# Reshaping a nanobody against SpoVG

The surface this nanobody covers on SpoVG, a putative bacterial septation protein, runs from one face of a helix across several strands to neighboring loops. It mixes exposed hydrophobic side chains with lysines, acidic residues and asparagines.

Target sequence: MNITEVKIFPRAAAEGEDQKLKAYASITFDESFVVWGLKVIDGKNGLFVVMPSRKLSDGTFKDIAHPLNNETRGQIEKLVLDKYSNITQGSEERAQ

Starting nanobody: QWQLVESGGGLVQAGGSLRLSCTASGFTLSDYRNGWYRQTAGNEREWVAAIGYGGVTNYADSVKGRFTISRDNAKNTVYLQMNSLKPEDTAVYYCAAYGYSGDDYDPDFKYWGQGTPVTVSS

Predicted starting complex, target first:
Amino acid sequence: MNITEVKIFPRAAAEGEDQKLKAYASITFDESFVVWGLKVIDGKNGLFVVMPSRKLSDGTFKDIAHPLNNETRGQIEKLVLDKYSNITQGSEERAQ
Amino acid sequence: QWQLVESGGGLVQAGGSLRLSCTASGFTLSDYRNGWYRQTAGNEREWVAAIGYGGVTNYADSVKGRFTISRDNAKNTVYLQMNSLKPEDTAVYYCAAYGYSGDDYDPDFKYWGQGTPVTVSS
């Protein structure tokens, strides 16, 4: 199973909005299956990726899609964060 | 029973280097994100470096370019290579295994080591 596409949708938070959420992302597996709603978070320990999740009635969260092994979990985080950094670094470098 | 044990601390002169190790037993370190923290007397623990899934690294600004976090999954061990050490790097260094849960995006620490002291003399 191969990740064949990663899309990054950066966001700029307005004052009073969640400042940790930097982007949404999607990943496509084998040109055949897309997972939408991943988040790129800049937290206290730097950047990381959160899988799409749903808040349950008891206030807890459950991932609606998630990797089943460490190899896939690692690939997802690395590729999403590499793409995010490339887009945001390129944008900053082009700033006037 | 689980354990997370740091080693490699000691006394070093400014400009010198140390390599810290943190070995897990009773659980698989790579099932978590891993980090290094440091603490001086009377202060909160300060984040130093993190290594996430797939080996993605992040560093506090005060150590960027001088410190390198790495992980050897076969040895169930995370390392902190500390170069160009300064007196302000003097602290007790802790490793941690953590994840994230909920929507506040704060680390949910599962395991902490007991710490290894580092002293950098001028």

Nothing here was measured experimentally; all structures and binding effects are computed predictions. Residues are numbered sequentially along each chain, not by an antibody scheme.

Of the nanobody's three binding loops, CDR1 and CDR2 meet the helix and a nearby strand, while CDR3 reaches the target's Lys20, Lys44, Asn45 and Phe48. Each step makes one or two substitutions in the template, meaning the best design so far.

## 1. Positions 33 and 103

Arg33→Tyr with Asp103→Glu is predicted to be neutral, so the template stays. The binder's Arg33 lies against target Phe48, hydrogen-bonds to the Val49 backbone and forms a salt bridge with Glu77. Tyrosine keeps Phe48 and hydrogen-bonds to Glu77, but gives up the charge pair and backbone bond. Binder Tyr53 also stops resting on Glu77. The longer Glu103 makes fuller contact with target Phe61, which may offset these losses.

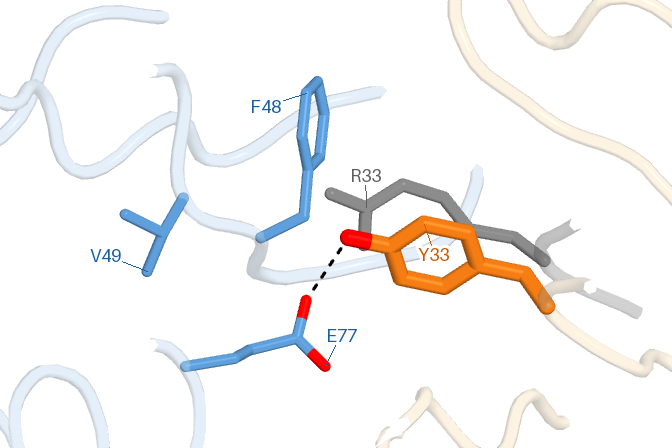
Arg33→Tyr beside target Phe48, Val49 and Glu77, with the old side chain gray, the new one orange and target residues blue. The close-ups each come from a single predicted structure, whose polar contacts are dashed; the discussion ignores those that don't recur across predictions.

## 2. Positions 31 and 107

Asp31→Glu with Pro107→Arg ranks lower. In the template, Asp31 hydrogen-bonds to target Asn70 and Pro107 grazes target Asn45. The variant cannot be placed reliably, so its contacts are unknown and neither substitution can be singled out.

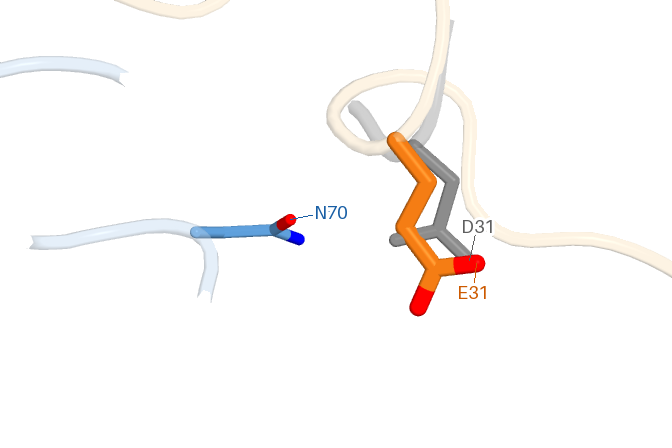
Asp31→Glu near target Asn70, overlaid on the template's pose.

## 3. Position 33

Arg33→Lys is expected to reduce affinity, and it leaves the binding geometry uncertain. Lysine preserves the positive charge but lacks arginine's flat, branched guanidinium group. That shape may be what lets one side chain engage the target's Glu77, Phe48 and Val49 backbone together.

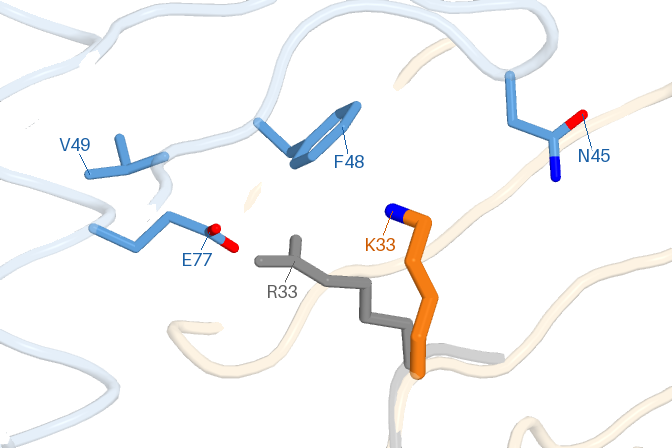
Arg33→Lys in the template's pose, among target Asn45, Phe48, Val49 and Glu77.

## 4. Position 102

Gly102→Lys is favored by the calculation and enters the template. Glycine only brushes target Phe61, whereas lysine lies against it and forms a salt bridge with target Asp63. A hydrocarbon stem with a charged tip suits an aromatic ring next to an acid. This apparently outweighs the loss of packing between binder Tyr53 and target Glu77.

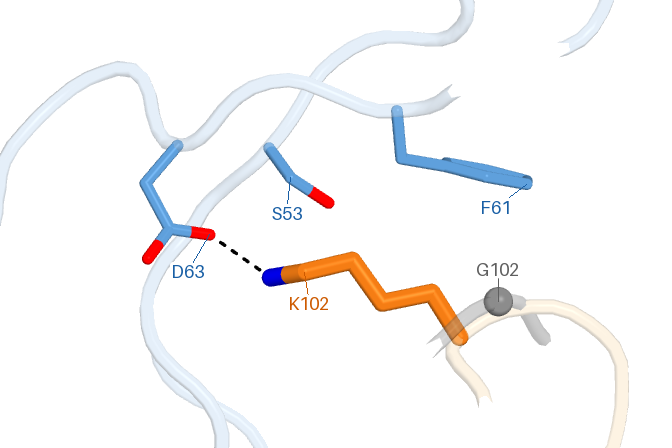
Gly102→Lys with target Ser53, Phe61 and Asp63.

## 5. Positions 53 and 106

With Tyr53→Met and Asp106→Gly, the nanobody is much less likely to bind, by the model. Its Tyr53 had leaned on target Arg73, and its Asp106 had paired with target Lys20 and Lys44. No dependable complex emerges. Losing the ring, losing the charge or making CDR3 more flexible could each contribute.

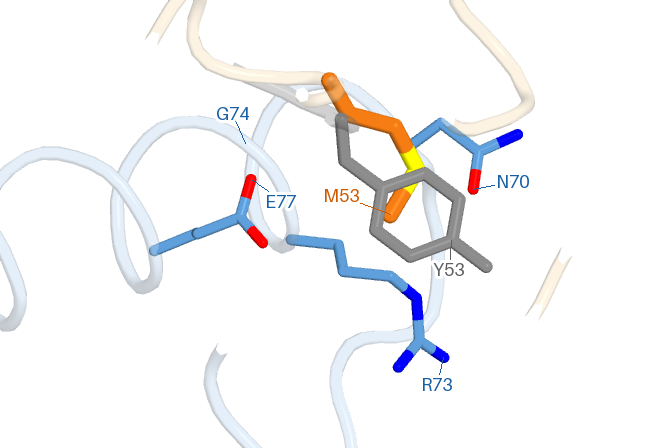
Tyr53→Met beside target Asn70, Arg73, Gly74 and Glu77.

## 6. Positions 54 and 58

Gly54→Arg with Asn58→Arg ranks far lower. The binder's Gly54 skims the target helix at Gly74, Glu77 and Lys78, while Asn58 touches target Gly46 and hydrogen-bonds to the Leu47 backbone. The variant's placement is unresolved, but long arginines plausibly crowd these close approaches.

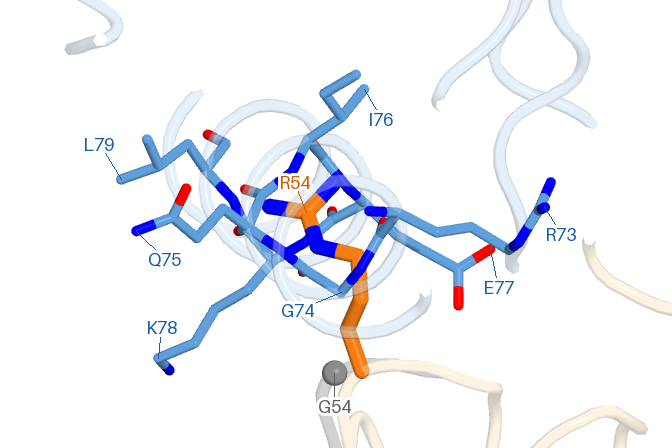
Gly54→Arg overlaid on the template's pose, beside target residues Arg73 through Leu79.

## 7. Positions 55 and 107

Gly55→Asp and Pro107→Leu together are expected to enhance affinity, and both are carried forward. Position 55 makes no lasting target contact before or after. Leu107 keeps proline's contact with target Lys44 and extends to Asn45, while binder Tyr100 now meets target Gly43 and hydrogen-bonds to the Asn45 backbone.

Elsewhere, binder Tyr53 trades its backbone bond to target Glu77 for packing, Asn58 loses its bond to target Leu47, and Asp106 loses its salt bridge to target Lys20. A closer fit around the Asn45 loop may explain the net gain, although the substitutions are not tested separately here.

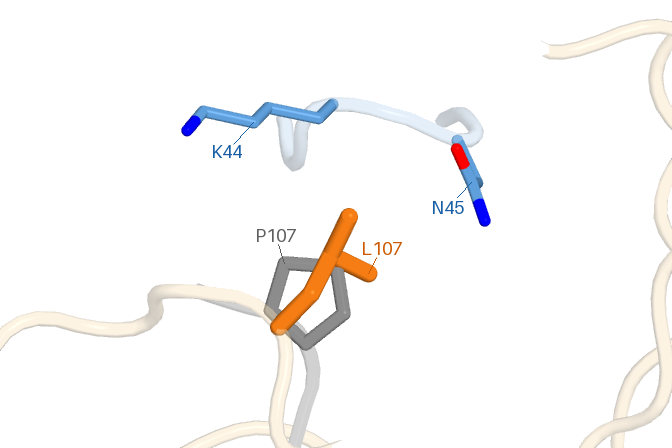
Pro107→Leu with target Lys44 and Asn45.

## 8. Positions 99 and 101

Gly99→Tyr with Ser101→Asn ranks higher and becomes the template. Neither position touches the target consistently, before or after, so contacts do not explain the result. Replacing glycine might restrict CDR3 to a useful shape, but that is conjecture.

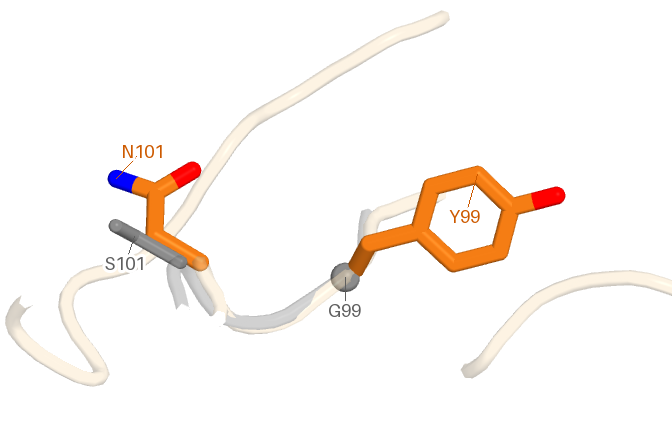
Gly99→Tyr and Ser101→Asn, with no target residue near enough to draw.

## 9. Positions 98 and 103

The calculation strongly disfavors Tyr98→Thr with Asp103→Phe. In the template, Tyr98 rests against target Asn45 and hydrogen-bonds to it, and Asp103 touches target Phe61. The variant has no trustworthy placement. Threonine may be too short to reach Asn45, or phenylalanine too bulky beside Phe61.

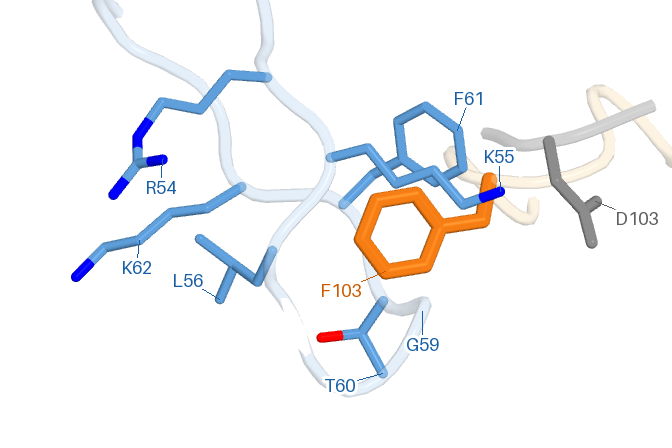
Asp103→Phe in the template's pose, near target residues including Leu56, Thr60, Phe61 and Lys62.

## 10. Positions 53 and 56

Tyr53→Gln with Val56→Trp is predicted to be highly deleterious. Both original residues sit on the target helix, Tyr53 against Arg73 and Glu77, and Val56 against Lys78 and Leu81. The new contacts cannot be established, but removing a ring at one site and adding a large one nearby could spoil that fit.

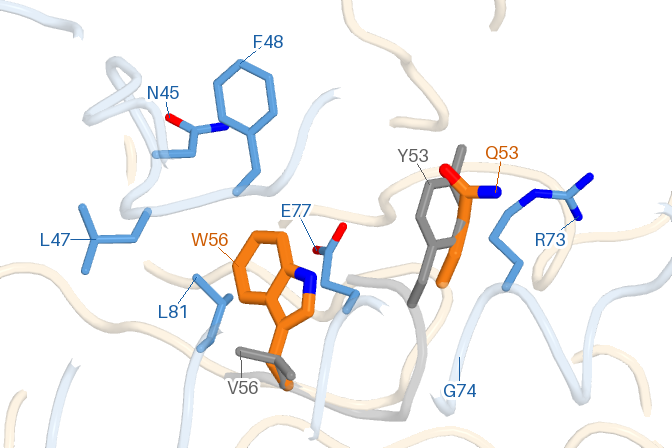
Val56→Trp and Tyr53→Gln overlaid on the template's pose, near target residues including Phe48, Arg73, Glu77 and Leu81.

## 11. Positions 102 and 103

Lys102→Ile with Asp103→Val ranks lower. Both new side chains still touch target Phe61, but the salt bridge to target Asp63 disappears. Hydrophobic contact with the ring seems insufficient to replace the charge pair, though Val103 may carry its own cost.

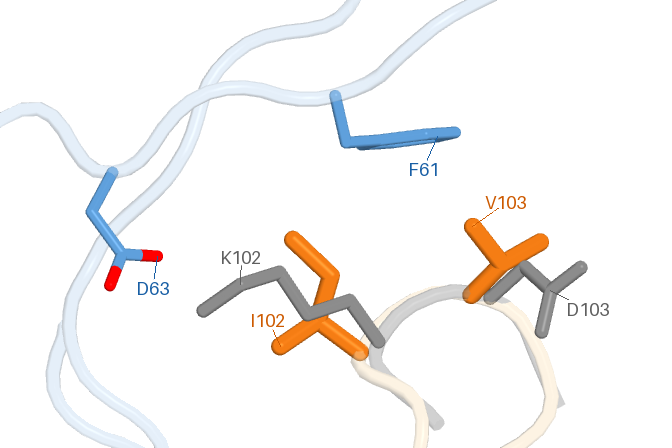
Lys102→Ile and Asp103→Val with target Phe61 and Asp63.

## 12. Positions 53 and 56

Tyr53→Arg with Val56→Thr is expected to reduce affinity sharply. The binder's Arg53 still touches target Arg73, but now brings like charges together. Thr56 hydrogen-bonds to target Glu77 and gives up valine's contacts with Lys78 and Leu81. The bond to target Asn70 also shifts from binder Asp31 to the Ser30 backbone. Repulsion and lost hydrophobic contact are both plausible costs.

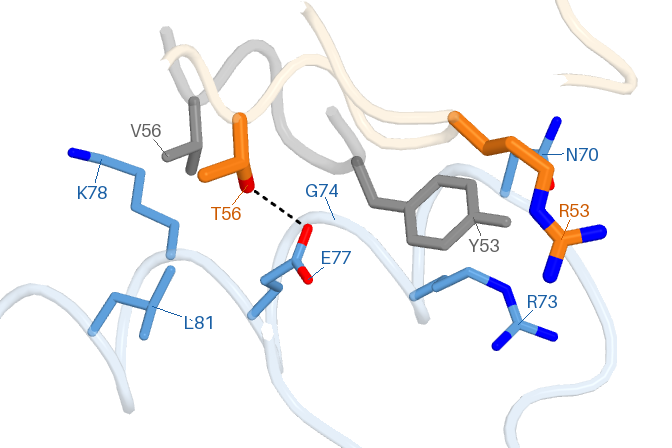
Val56→Thr and Tyr53→Arg along target Asn70, Arg73, Gly74, Glu77, Lys78 and Leu81.

## 13. Positions 98 and 107

By the model, Tyr98→Asn with Leu107→Ser makes binding much less likely. The binder's Tyr98 and Leu107 both contact target Asn45, and the leucine also meets Lys44. No reliable arrangement is found for the variant, whose smaller polar side chains probably cover this loop poorly.

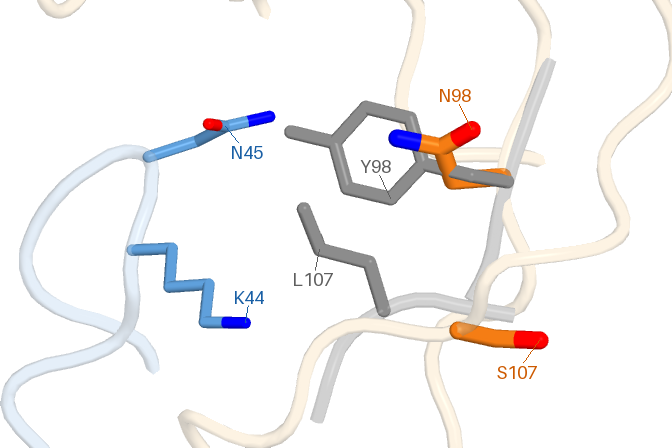
Leu107→Ser and Tyr98→Asn in the template's pose, with target Lys44 and Asn45.

## 14. Position 33

Arg33→Tyr, this time alone, ranks far lower. Tyrosine touches target Phe48 and Glu77, but offers the glutamate an ordinary hydrogen bond in place of a salt bridge, which is a likely cost. The same substitution was part of a neutral pair in step 1. Glu103 may have compensated there, or the earlier template may have been more tolerant.

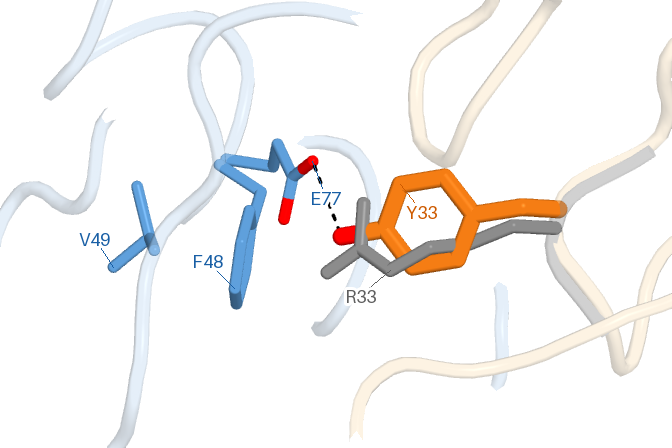
Arg33→Tyr with target Phe48, Val49 and Glu77.

## 15. Position 105

Tyr105→Met is strongly disfavored by the calculation. The binder's tyrosine nestles among target Lys20, Ile41, Phe48 and Val50 and hydrogen-bonds to Lys39. With methionine, the complex cannot be modelled confidently. Hydrophobicity alone appears inadequate at a site that accommodates a broad ring and a polar tip.

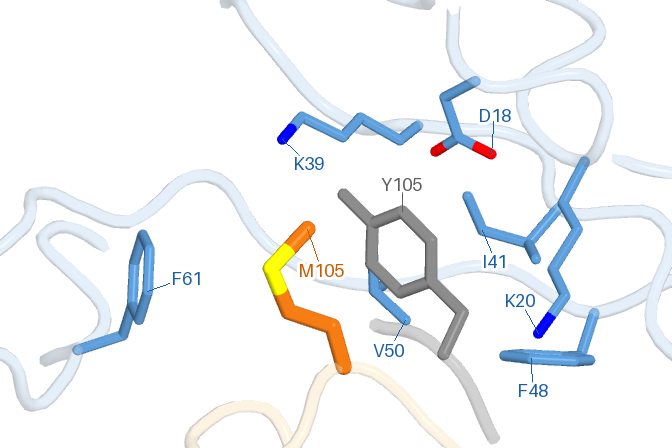
Tyr105→Met among target residues including Lys20, Lys39, Ile41, Phe48 and Val50.

## 16. Positions 103 and 107

Asp103→Glu with the reversion Leu107→Pro is predicted to be deleterious. Glu103 keeps the contact with target Phe61. Proline retains target Lys44 but not Asn45, and binder Tyr100 loses its hold on target Gly43 and the Asn45 backbone. Binder Asn58 and Asp106 regain their bonds to target Leu47 and Lys20, respectively. This largely reverses step 7, suggesting that leucine supports the fit around the Asn45 loop.

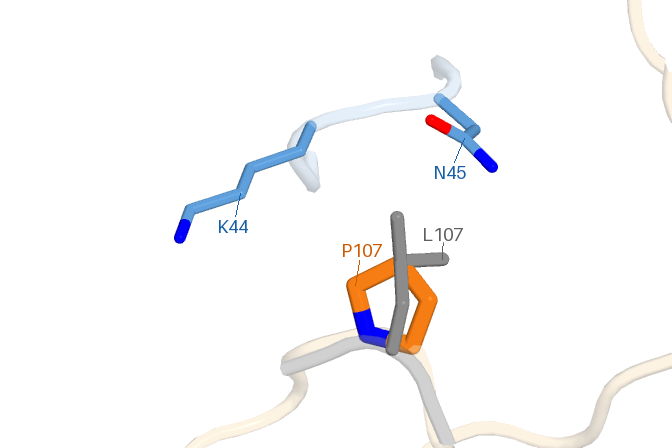
Leu107→Pro beside target Lys44 and Asn45.

## 17. Position 102

Reverting with Lys102→Gly is expected to reduce affinity greatly. The contacts with target Phe61 and Asp63 vanish. Binder Tyr105 also loses its hydrogen bond to target Lys39, and Asp106 its salt bridge to target Lys44. Like step 4, this isolates the lysine's contribution, and it hints that the residue steadies neighboring parts of CDR3.

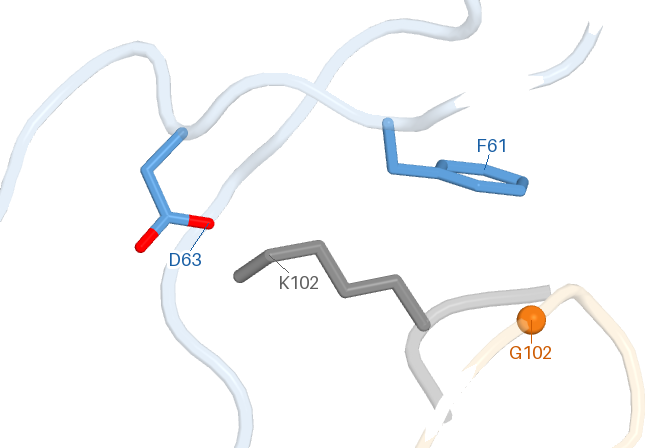
Lys102→Gly with target Phe61 and Asp63.

## 18. Positions 102 and 107

Lys102→Arg with Leu107→Pro ranks lower. Arginine preserves the interactions with target Phe61 and Asp63 and adds a hydrogen bond to target Ser53, although binder Asp103 loses contact with Phe61. Binder Tyr100 again releases the Asn45 loop, while Asn58 and Asp106 recover their earlier bonds. The resemblance to step 16 points toward proline as a cause, leaving arginine's own effect unresolved.

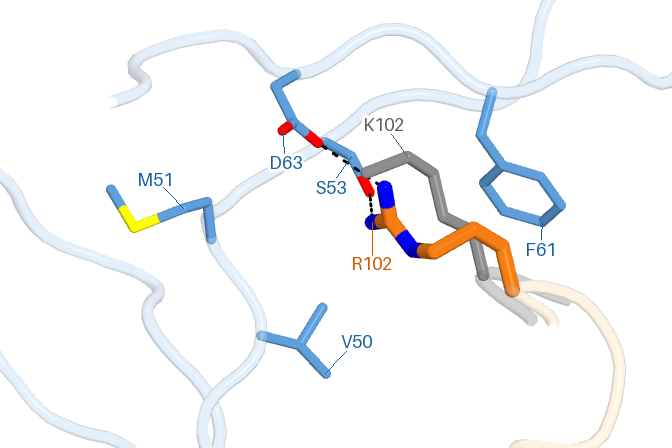
Lys102→Arg with target Val50, Met51, Ser53, Phe61 and Asp63.

## The resulting design

The best design overall is the template from step 8, carrying Gly55→Asp, Gly99→Tyr, Ser101→Asn, Gly102→Lys and Pro107→Leu. It ranks far higher than the starting nanobody, and its interface is predicted with moderate confidence.

Final sequence: QWQLVESGGGLVQAGGSLRLSCTASGFTLSDYRNGWYRQTAGNEREWVAAIGYGDVTNYADSVKGRFTISRDNAKNTVYLQMNSLKPEDTAVYYCAAYYYNKDDYDLDFKYWGQGTPVTVSS

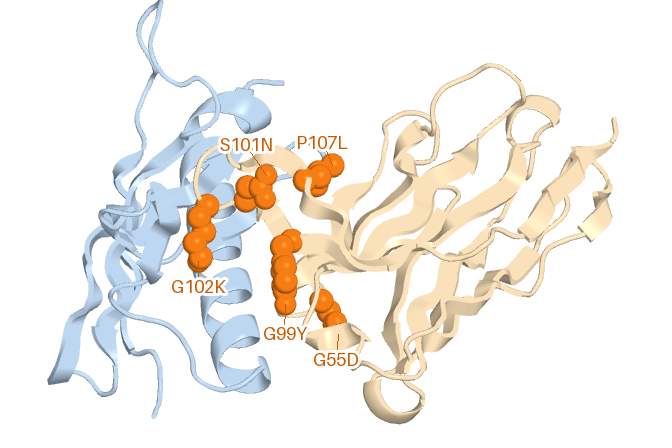
The final complex, with the target pale blue, the binder pale orange and side chains that differ from the start as orange spheres.

## What SpoVG wants from a binder

On the strands, the predictions favor side chains that combine packing with a polar interaction. Single substitutions support the binder's Arg33 against target Phe48 and the helix's Glu77, Lys102 against target Phe61 and Asp63, and Tyr105 on the target patch around Ile41, Phe48 and Val50.

Around the target's Asn45 loop, they favor substantial aromatic or aliphatic residues: Tyr98, Tyr100 and Leu107, alongside framework Tyr37 and Trp47. On the helix, they favor aromatic Tyr53 and compact, hydrophobic Val56. The evidence here is less direct, since positions 53, 56, 98 and 107 change only in paired substitutions, and the others are never varied. Asp55, Tyr99 and Asn101 are retained without a clear contact role.

The calculations argue against lysine or tyrosine alone at 33, methionine at 105 and removing the positive charge at 102. More tentatively, they disfavor small residues at 98, proline or serine at 107, added bulk in CDR2, and a positive charge facing the target's Arg73.